User: A lone tryptophan lies at this site on a bacterial monooxygenase, among nonpolar and charged neighbours. How does the starting nanobody meet that surface?

Target sequence: MTEGPTLLIFDFPARPPGGPEQVAALRALAKDIAAEPGLLWKIWTESAEEKRAGGVYLFRSRAAAEAYHARHAARLAKAGITEIEATYRDVNETLSRVTRAPLG

Starting nanobody: AVQLQASGGGFVQPGGSLRLSCAASGFTSSLTAIGWFRQAPGKEREFVSAINLNFGMTYYADSVKGRFTISRDNSKNTVYLQMNSLRAEDTATYYCAALSDLDGSIFDPNDMNYWGQGTQVTVSS

The predicted pose of the binder on its target:
Amino acid sequence: MTEGPTLLIFDFPARPPGGPEQVAALRALAKDIAAEPGLLWKIWTESAEEKRAGGVYLFRSRAAAEAYHARHAARLAKAGITEIEATYRDVNETLSRVTRAPLG
Amino acid sequence: AVQLQASGGGFVQPGGSLRLSCAASGFTSSLTAIGWFRQAPGKEREFVSAINLNFGMTYYADSVKGRFTISRDNSKNTVYLQMNSLRAEDTATYYCAALSDLDGSIFDPNDMNYWGQGTQVTVSS
């Protein structure tokens, strides 16, 4: 339960990047996130049409996900982003491995 | 390093408009936000508006909301502040500022990493 792999899903208002310059501007943030304790991977998500940005994260544990959630939400709030939708899901490891999910 | 060059200030009557420009040069790919602060004589520097460069969202102080619009021209590394319906209380020196710290607040002048020279805006009859 709280000790197994945990999926965290963030979604918040943004005007996502449309080109290489905005990807380059986010590179420093991506490097910082890549060093987050307990993070296995992040898929960066975006919708220009809906004006949303976010991510799907796999963490080794619920505790690691919760620590990141608090830290990153505080960072986003300082950047002006306070309307964050965050969803936690446990991972069904058996079924996910059948469909080749990268669970580590 | 980053250099910021603000321009576009001037004299205008109440109800008039001005457009400020902030041209950024140097290592601008490190910037996470660019915005505008202002300081009237005898007052502390206060937040006016900012754009979050990572996620493209814009923010405004309550006192200017609906009257000021911040925008960006990526091809020129330039941020603009369109100031409409100007009032006497908007009279101040306006400063462009930029943030490169991932953990800095876009609203706090003490967190800004770079400052441009001020440009004077005077609203008077």
């Amino acid at each position: 339960m709280t000790e197994g792999p945990t999926l965290l899903i963030f979604d918040f208002p943004a005007r996502p990047p449309g080109g290489p310059e905005q990807v380059a501007a986010l590179r420093a943030l991506a490097k910082d996130i890549a060093a987050e304790p307990g993070l296995l991977w992040k898929i960066w998500t975006e919708s220009a049409e809906e004006k949303r940005a976010g991510g799907v994260y796999l963490f080794r544990s619920r505790a690691a996900a919760e620590a990141y959630h608090a830290r990153h939400a505080a960072r986003l709030a300082k950047a002006g982003i306070t309307e964050i939708e965050a969803t936690y899901r446990d991972v069904n490891e058996t079924l996910s491995r059948v469909t080749r999910a990268p669970l580590g | 390093a980053v250099q910021l060059q603000a321009s576009g200030g001037g004299f205008v009557q109440p109800g008039g408009s001005l457009r400020l420009s902030c041209a950024a040069s140097g290592f601008t790919s490190s910037l996470t936000a660019i915005g505008w602060f202002r300081q009237a004589p005898g007052k502390e520097r206060e937040f006016v508006s900012a754009i979050n460069l990572n996620f493209g969202m814009t923010y405004y102080a309550d006192s200017v909301k609906g009257r000021f619009t911040i925008s960006r021209d990526n091809s020129k590394n330039t941020v603009y502040l369109q100031m409409n319906s100007l009032r006497a209380e908007d009279t101040a020196t306006y400063y462009c500022a930029a943030l490169s710290d991932l953990d800095g607040s876009i609203f706090d002048p003490n967190d800004m990493n770079y400052w441009g020279q001020g440009t004077q805006v005077t609203v008077s009859s």

Model: All structures and binding effects here are computed predictions, not experimental measurements. Numbering runs sequentially along each chain, without an antibody scheme.

In the binder's CDR2 loop, F55 nestles among target F12, A14, L26, L29, A53, L76 and I81. Binder N52 and Y59 hydrogen-bond to the backbones of target A79 and G80. In CDR3, L102 touches target L29 and D32, while D103 forms a salt bridge with target R75.

User: Does N54A/L102Y outperform the starting design at binding?

Model: Yes, it is predicted to, and it becomes the current lead. Binder A54 keeps asparagine's contact with target L26, while Y102 lies against target L29 and R75 instead of L29 and D32. Framework R72 gains a salt bridge to target E21, although binder D103 loses its bridge and F55 loses target L29 and L76. Alanine may suit its nonpolar neighbour, but either substitution could be responsible.

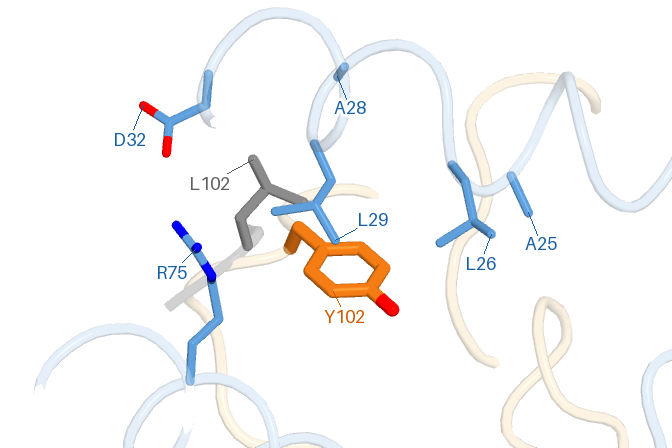
L102Y near target L29, D32 and R75, with the old side chain gray, the new one orange and target residues blue. Throughout, dashed lines are the polar contacts of just the one model drawn; some don't hold up in repeat predictions, and the text doesn't count them.

User: With F55Y/F107Y, would you call the result a stronger or weaker binder?

Model: Far weaker than the current lead, by prediction. Binder F55 occupies the nonpolar pocket and F107 rests on target G80. With a hydroxyl added to each ring, no reliable binding arrangement emerges, so contacts cannot assign the blame.

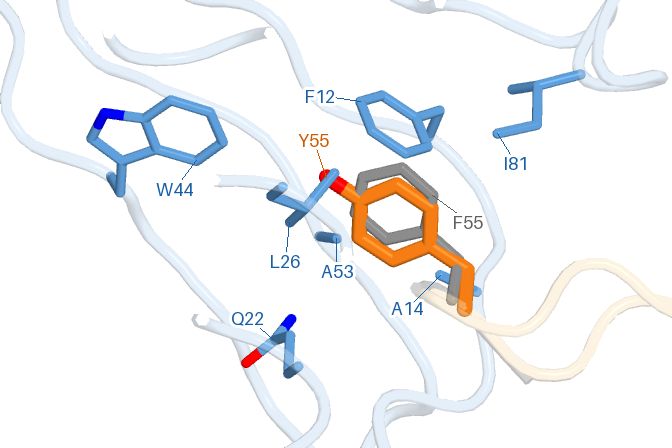
F55Y with target F12, A14, L26, W44 and I81.

User: True or false: relative to the current lead, T32V/F107Y would favor binding.

Model: False; it is expected to disfavor binding strongly. In the lead, CDR1 residue T32 only grazes target A25, and binder F107 covers target G80. The variant cannot be placed with confidence, and those modest contacts do not explain so large a loss.

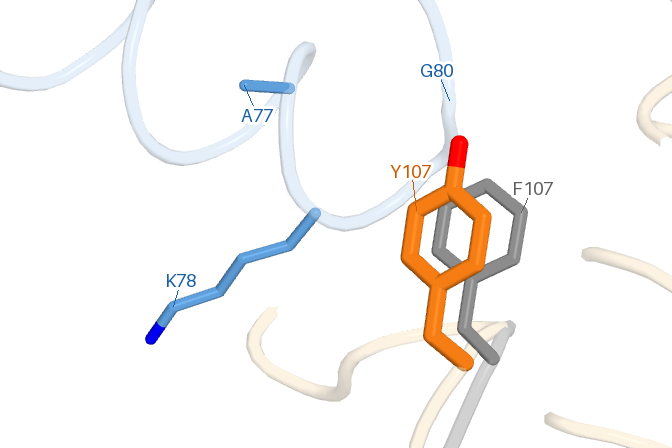
F107Y beside target A77, K78 and G80.

User: Does M57W/Y59L bind less or more avidly than the current lead?

Model: Much less avidly, as modelled. Binder M57 originally lies against target P13 and A14, and Y59 hydrogen-bonds to the backbone of target G80. Leucine cannot make that bond and tryptophan may be too bulky, though the variant gives no dependable structure to check.

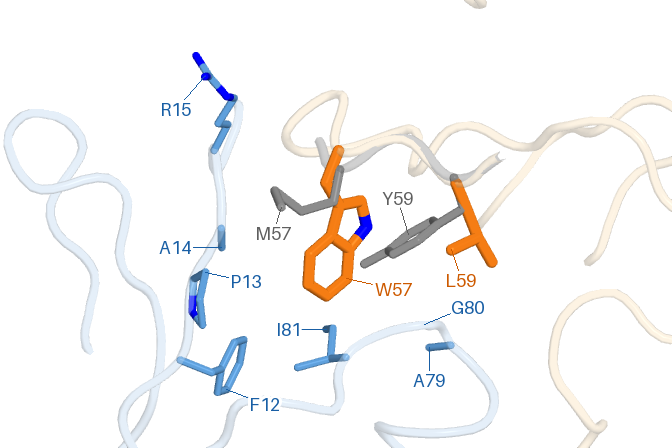
M57W/Y59L overlaid on the earlier design's pose, with target P13, A14, R15 and G80.

User: Evaluate N52S/L53W: better binder, worse binder, or equivalent?

Model: A far worse predicted binder. In the lead, binder N52 bonds to the backbone of target A79, and L53 brushes target P17. The new placement is uncertain; serine may fall short of that backbone, or tryptophan may crowd the loop.

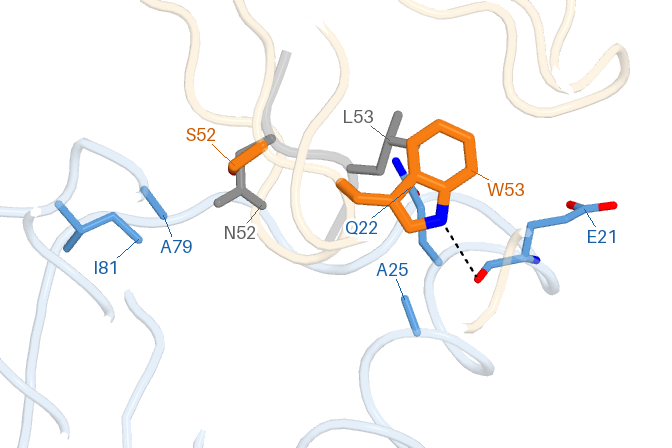
N52S/L53W with target E21, Q22, A25, A79 and I81.

User: Does A54I/F55Y confer improved recognition of the target?

Model: No, predicted recognition worsens. Binder I54 reaches target A25 as well as L26, and binder D103 regains its bridge to target R75. However, binder Y55 loses target L26 and A53 while picking up L76. The branched isoleucine may shift the neighbouring ring within its pocket.

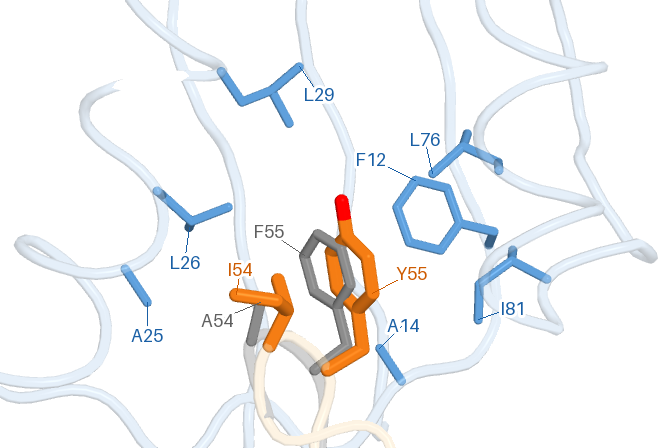
A54I/F55Y among target F12, A25, L26, L76 and I81.

User: Does Y102P/D103Y outperform the current lead?

Model: No, it is computed to underperform. Binder Y102 leans on target L29 and R75, whereas proline only skims target A28 and R75. Binder Y103 hydrogen-bonds to target D32 and contacts R75, but the backbone bond to target K78 disappears. The new contacts apparently fail to repay those lost.

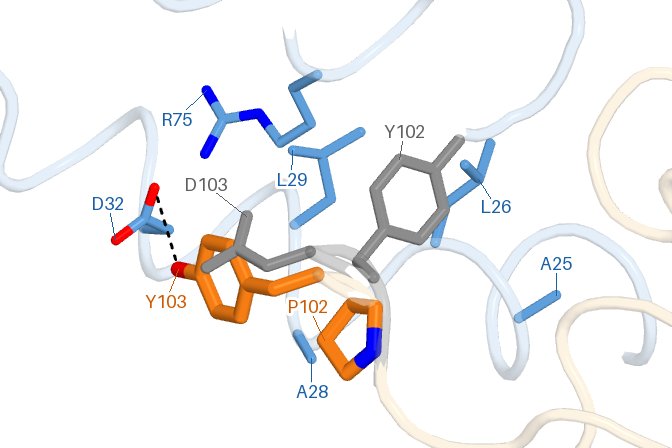
Y102P/D103Y with target A28, L29, D32 and R75.

User: Would S29D/D103E make a stronger or weaker binder?

Model: Stronger, the predictions say, and both substitutions carry forward. Binder D103 has a backbone bond to target K78; the longer E103 forms salt bridges with target R71 and R75, despite the like charge of target D32 nearby. Binder A54 also gains a backbone bond to target Q22. Binder position 29 hardly meets target A24 and A25 before or after, so glutamate is the likelier contributor, though it is not tested alone.

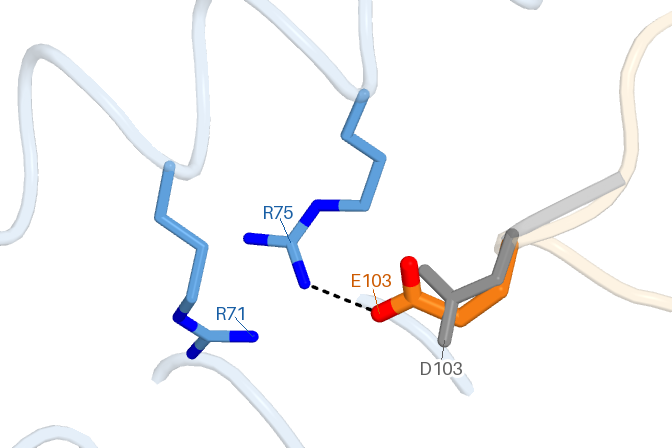
D103E with target R71 and R75.

User: True or false: T32V/F55Y would favor binding over this new lead.

Model: False; computed binding falls sharply. Binder V32 grazes target A25 just as threonine does, and Y55 retains phenylalanine's pocket contacts and backbone bond to target R15. The contacts leave this loss unexplained.

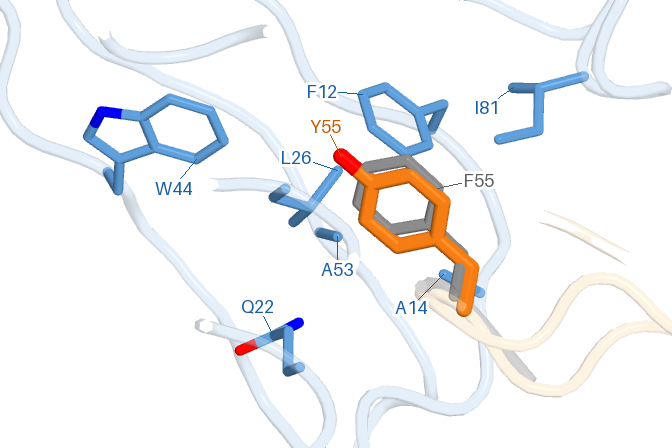
F55Y amid target F12, A14, L26, W44 and A53.

User: Does T58P/F107Y bind less or more avidly than the current lead?

Model: About equally avidly in the predictions, so the lead stays. Binder T58 has no consistent target contact, and proline merely brushes target R15. Binder Y107 rests on target G80 as phenylalanine does. Tyrosine can therefore be tolerated here, which suggests its earlier losses depend on the accompanying substitutions or background.

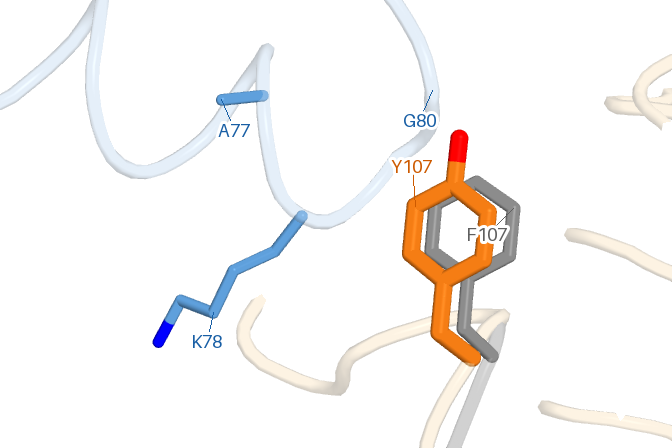
F107Y next to target A77, K78 and G80.

User: Evaluate A54G/F55Y: better, worse, or equivalent?

Model: A better predicted binder, and now the current lead. Binder G54 gives up alanine's contact with target L26 but keeps the backbone bond to target Q22. Binder Y55 holds all of phenylalanine's contacts and adds target L76. Since designs with Y55 beside alanine or isoleucine fare worse, glycine may supply the room or flexibility tyrosine needs. Neither substitution is isolated, however.

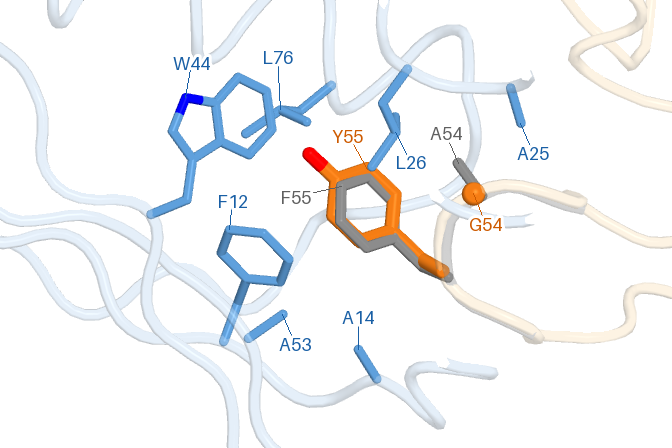
A54G/F55Y with target F12, L26, W44, A53 and L76.

User: Does G54Y/S105Q improve recognition?

Model: No, modelled recognition worsens greatly. In the lead, binder G54 bonds to target Q22 through its backbone, and S105 sits against target K78. No trustworthy complex emerges for the variant. A ring replacing glycine could crowd the target helix, but glutamine may also contribute.

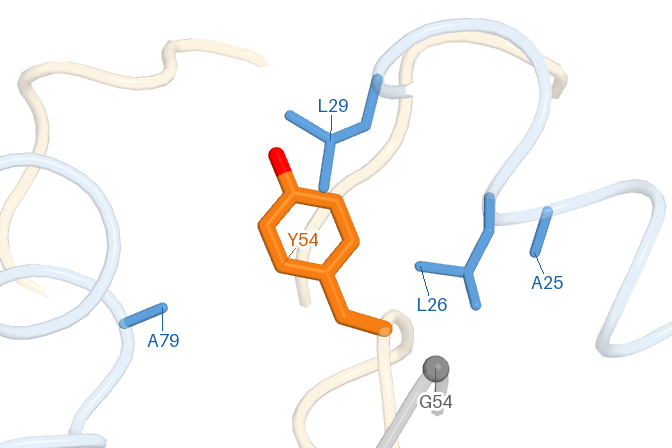
G54Y near target A25, L26, L29 and A79.

User: Does G54K/S105G outperform the current lead?

Model: No, it is predicted to underperform by a wide margin. The same contacts with target Q22 and K78 are at stake, and the new geometry is unresolved. Lysine may not fit beside the pocket, while glycine removes the serine side chain and may loosen CDR3.

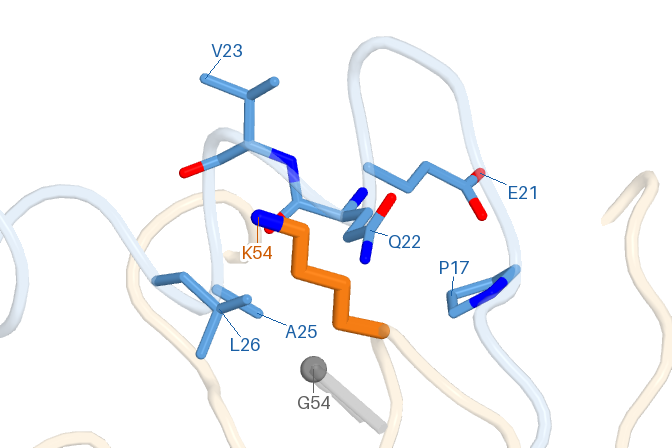
G54K laid onto the earlier design's pose, with target E21, Q22, A25 and L26.

User: Would you call G54S/F107N stronger or weaker?

Model: Much weaker, as computed. Serine adds a side chain where binder G54 approaches target Q22, and asparagine removes the ring covering target G80. Either could hurt, and there is no convincing bound structure to distinguish them.

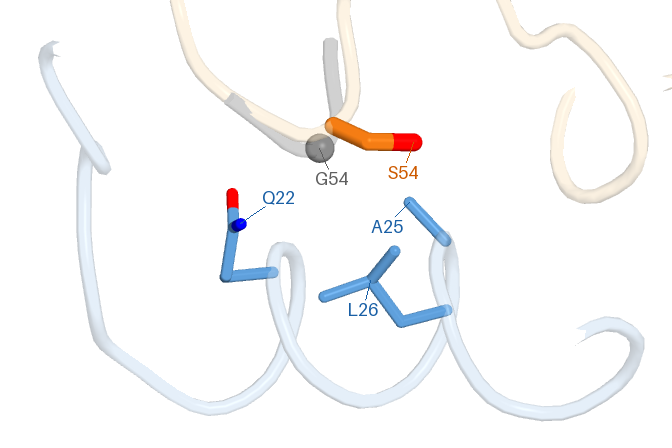
G54S beside target Q22, A25 and L26.

User: True or false: N52W/I106N would favor binding relative to the current lead.

Model: False; expected binding is far poorer. Both original residues engage target A79, binder N52 by a hydrogen bond and I106 by packing, and I106 also pairs backbones with target K78. The variant's position is unclear, but a bulky group at the polar contact and a polar group at the nonpolar one plausibly disrupt this patch.

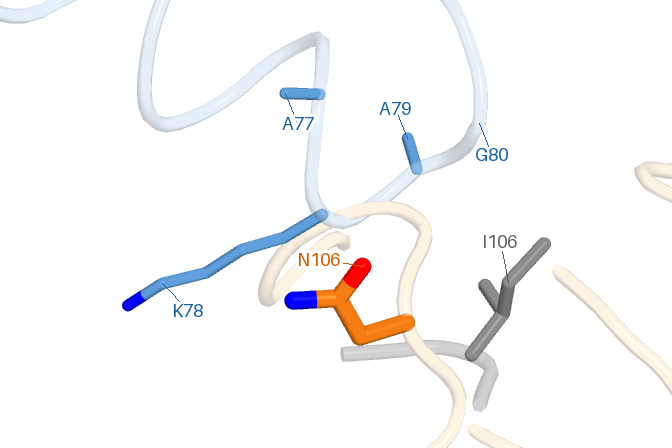
I106N superimposed on the earlier design's pose, with target K78, A79 and G80.

User: Does S30E/Y102F bind less or more avidly?

Model: About equally avidly by prediction, so neither substitution is kept. Binder position 30 makes no lasting target contact either way. In the current lead, binder Y102 lies against target A28, L29 and D32 and hydrogen-bonds to D32. Phenylalanine keeps the packing without the bond, suggesting that the ring matters more than its hydroxyl.

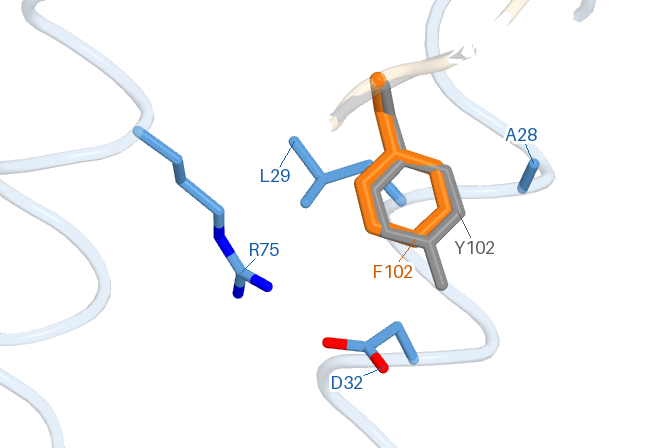
Y102F with target A28, L29, D32 and R75.

User: Which design comes out best overall?

Model: The one carrying S29D/N54G/F55Y/L102Y/D103E. It is predicted to bind far better than the start, with a confidently modelled interface.

Final sequence: AVQLQASGGGFVQPGGSLRLSCAASGFTDSLTAIGWFRQAPGKEREFVSAINLGYGMTYYADSVKGRFTISRDNSKNTVYLQMNSLRAEDTATYYCAALSDYEGSIFDPNDMNYWGQGTQVTVSS

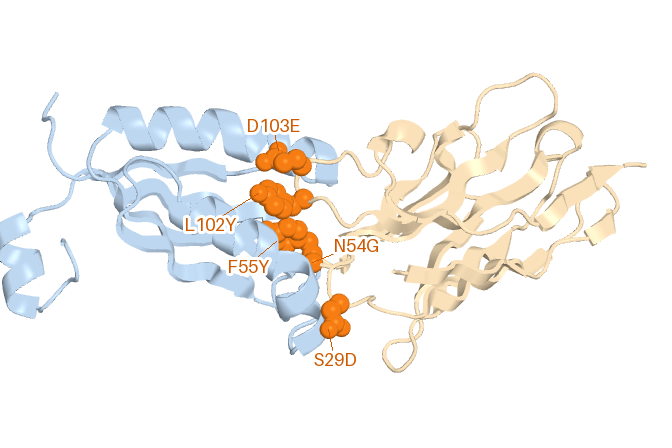
The whole final complex, with the target pale blue, the binder pale orange and side chains that differ from the start as orange spheres.

User: What does this target want from a binder?

Model: The predictions favor an aromatic ring at binder position 55 in the pocket of target F12, A14, L26, A53, L76 and I81, with tyrosine favored only alongside binder G54. They also favor an aromatic at binder 102 against target L29, and glutamate at 103 reaching target R71 and R75. Binder N52, M57, Y59, S105, I106 and an aromatic at 107 hold the target's stretches around A14 and K78 to G80, while framework R72 pairs with target E21.

The predictions argue against enlarging binder position 54, putting proline at 102, removing the hydrogen-bonding groups of N52 or Y59, or placing asparagine at 106 or 107. Each of these cautions is inferred from paired substitutions.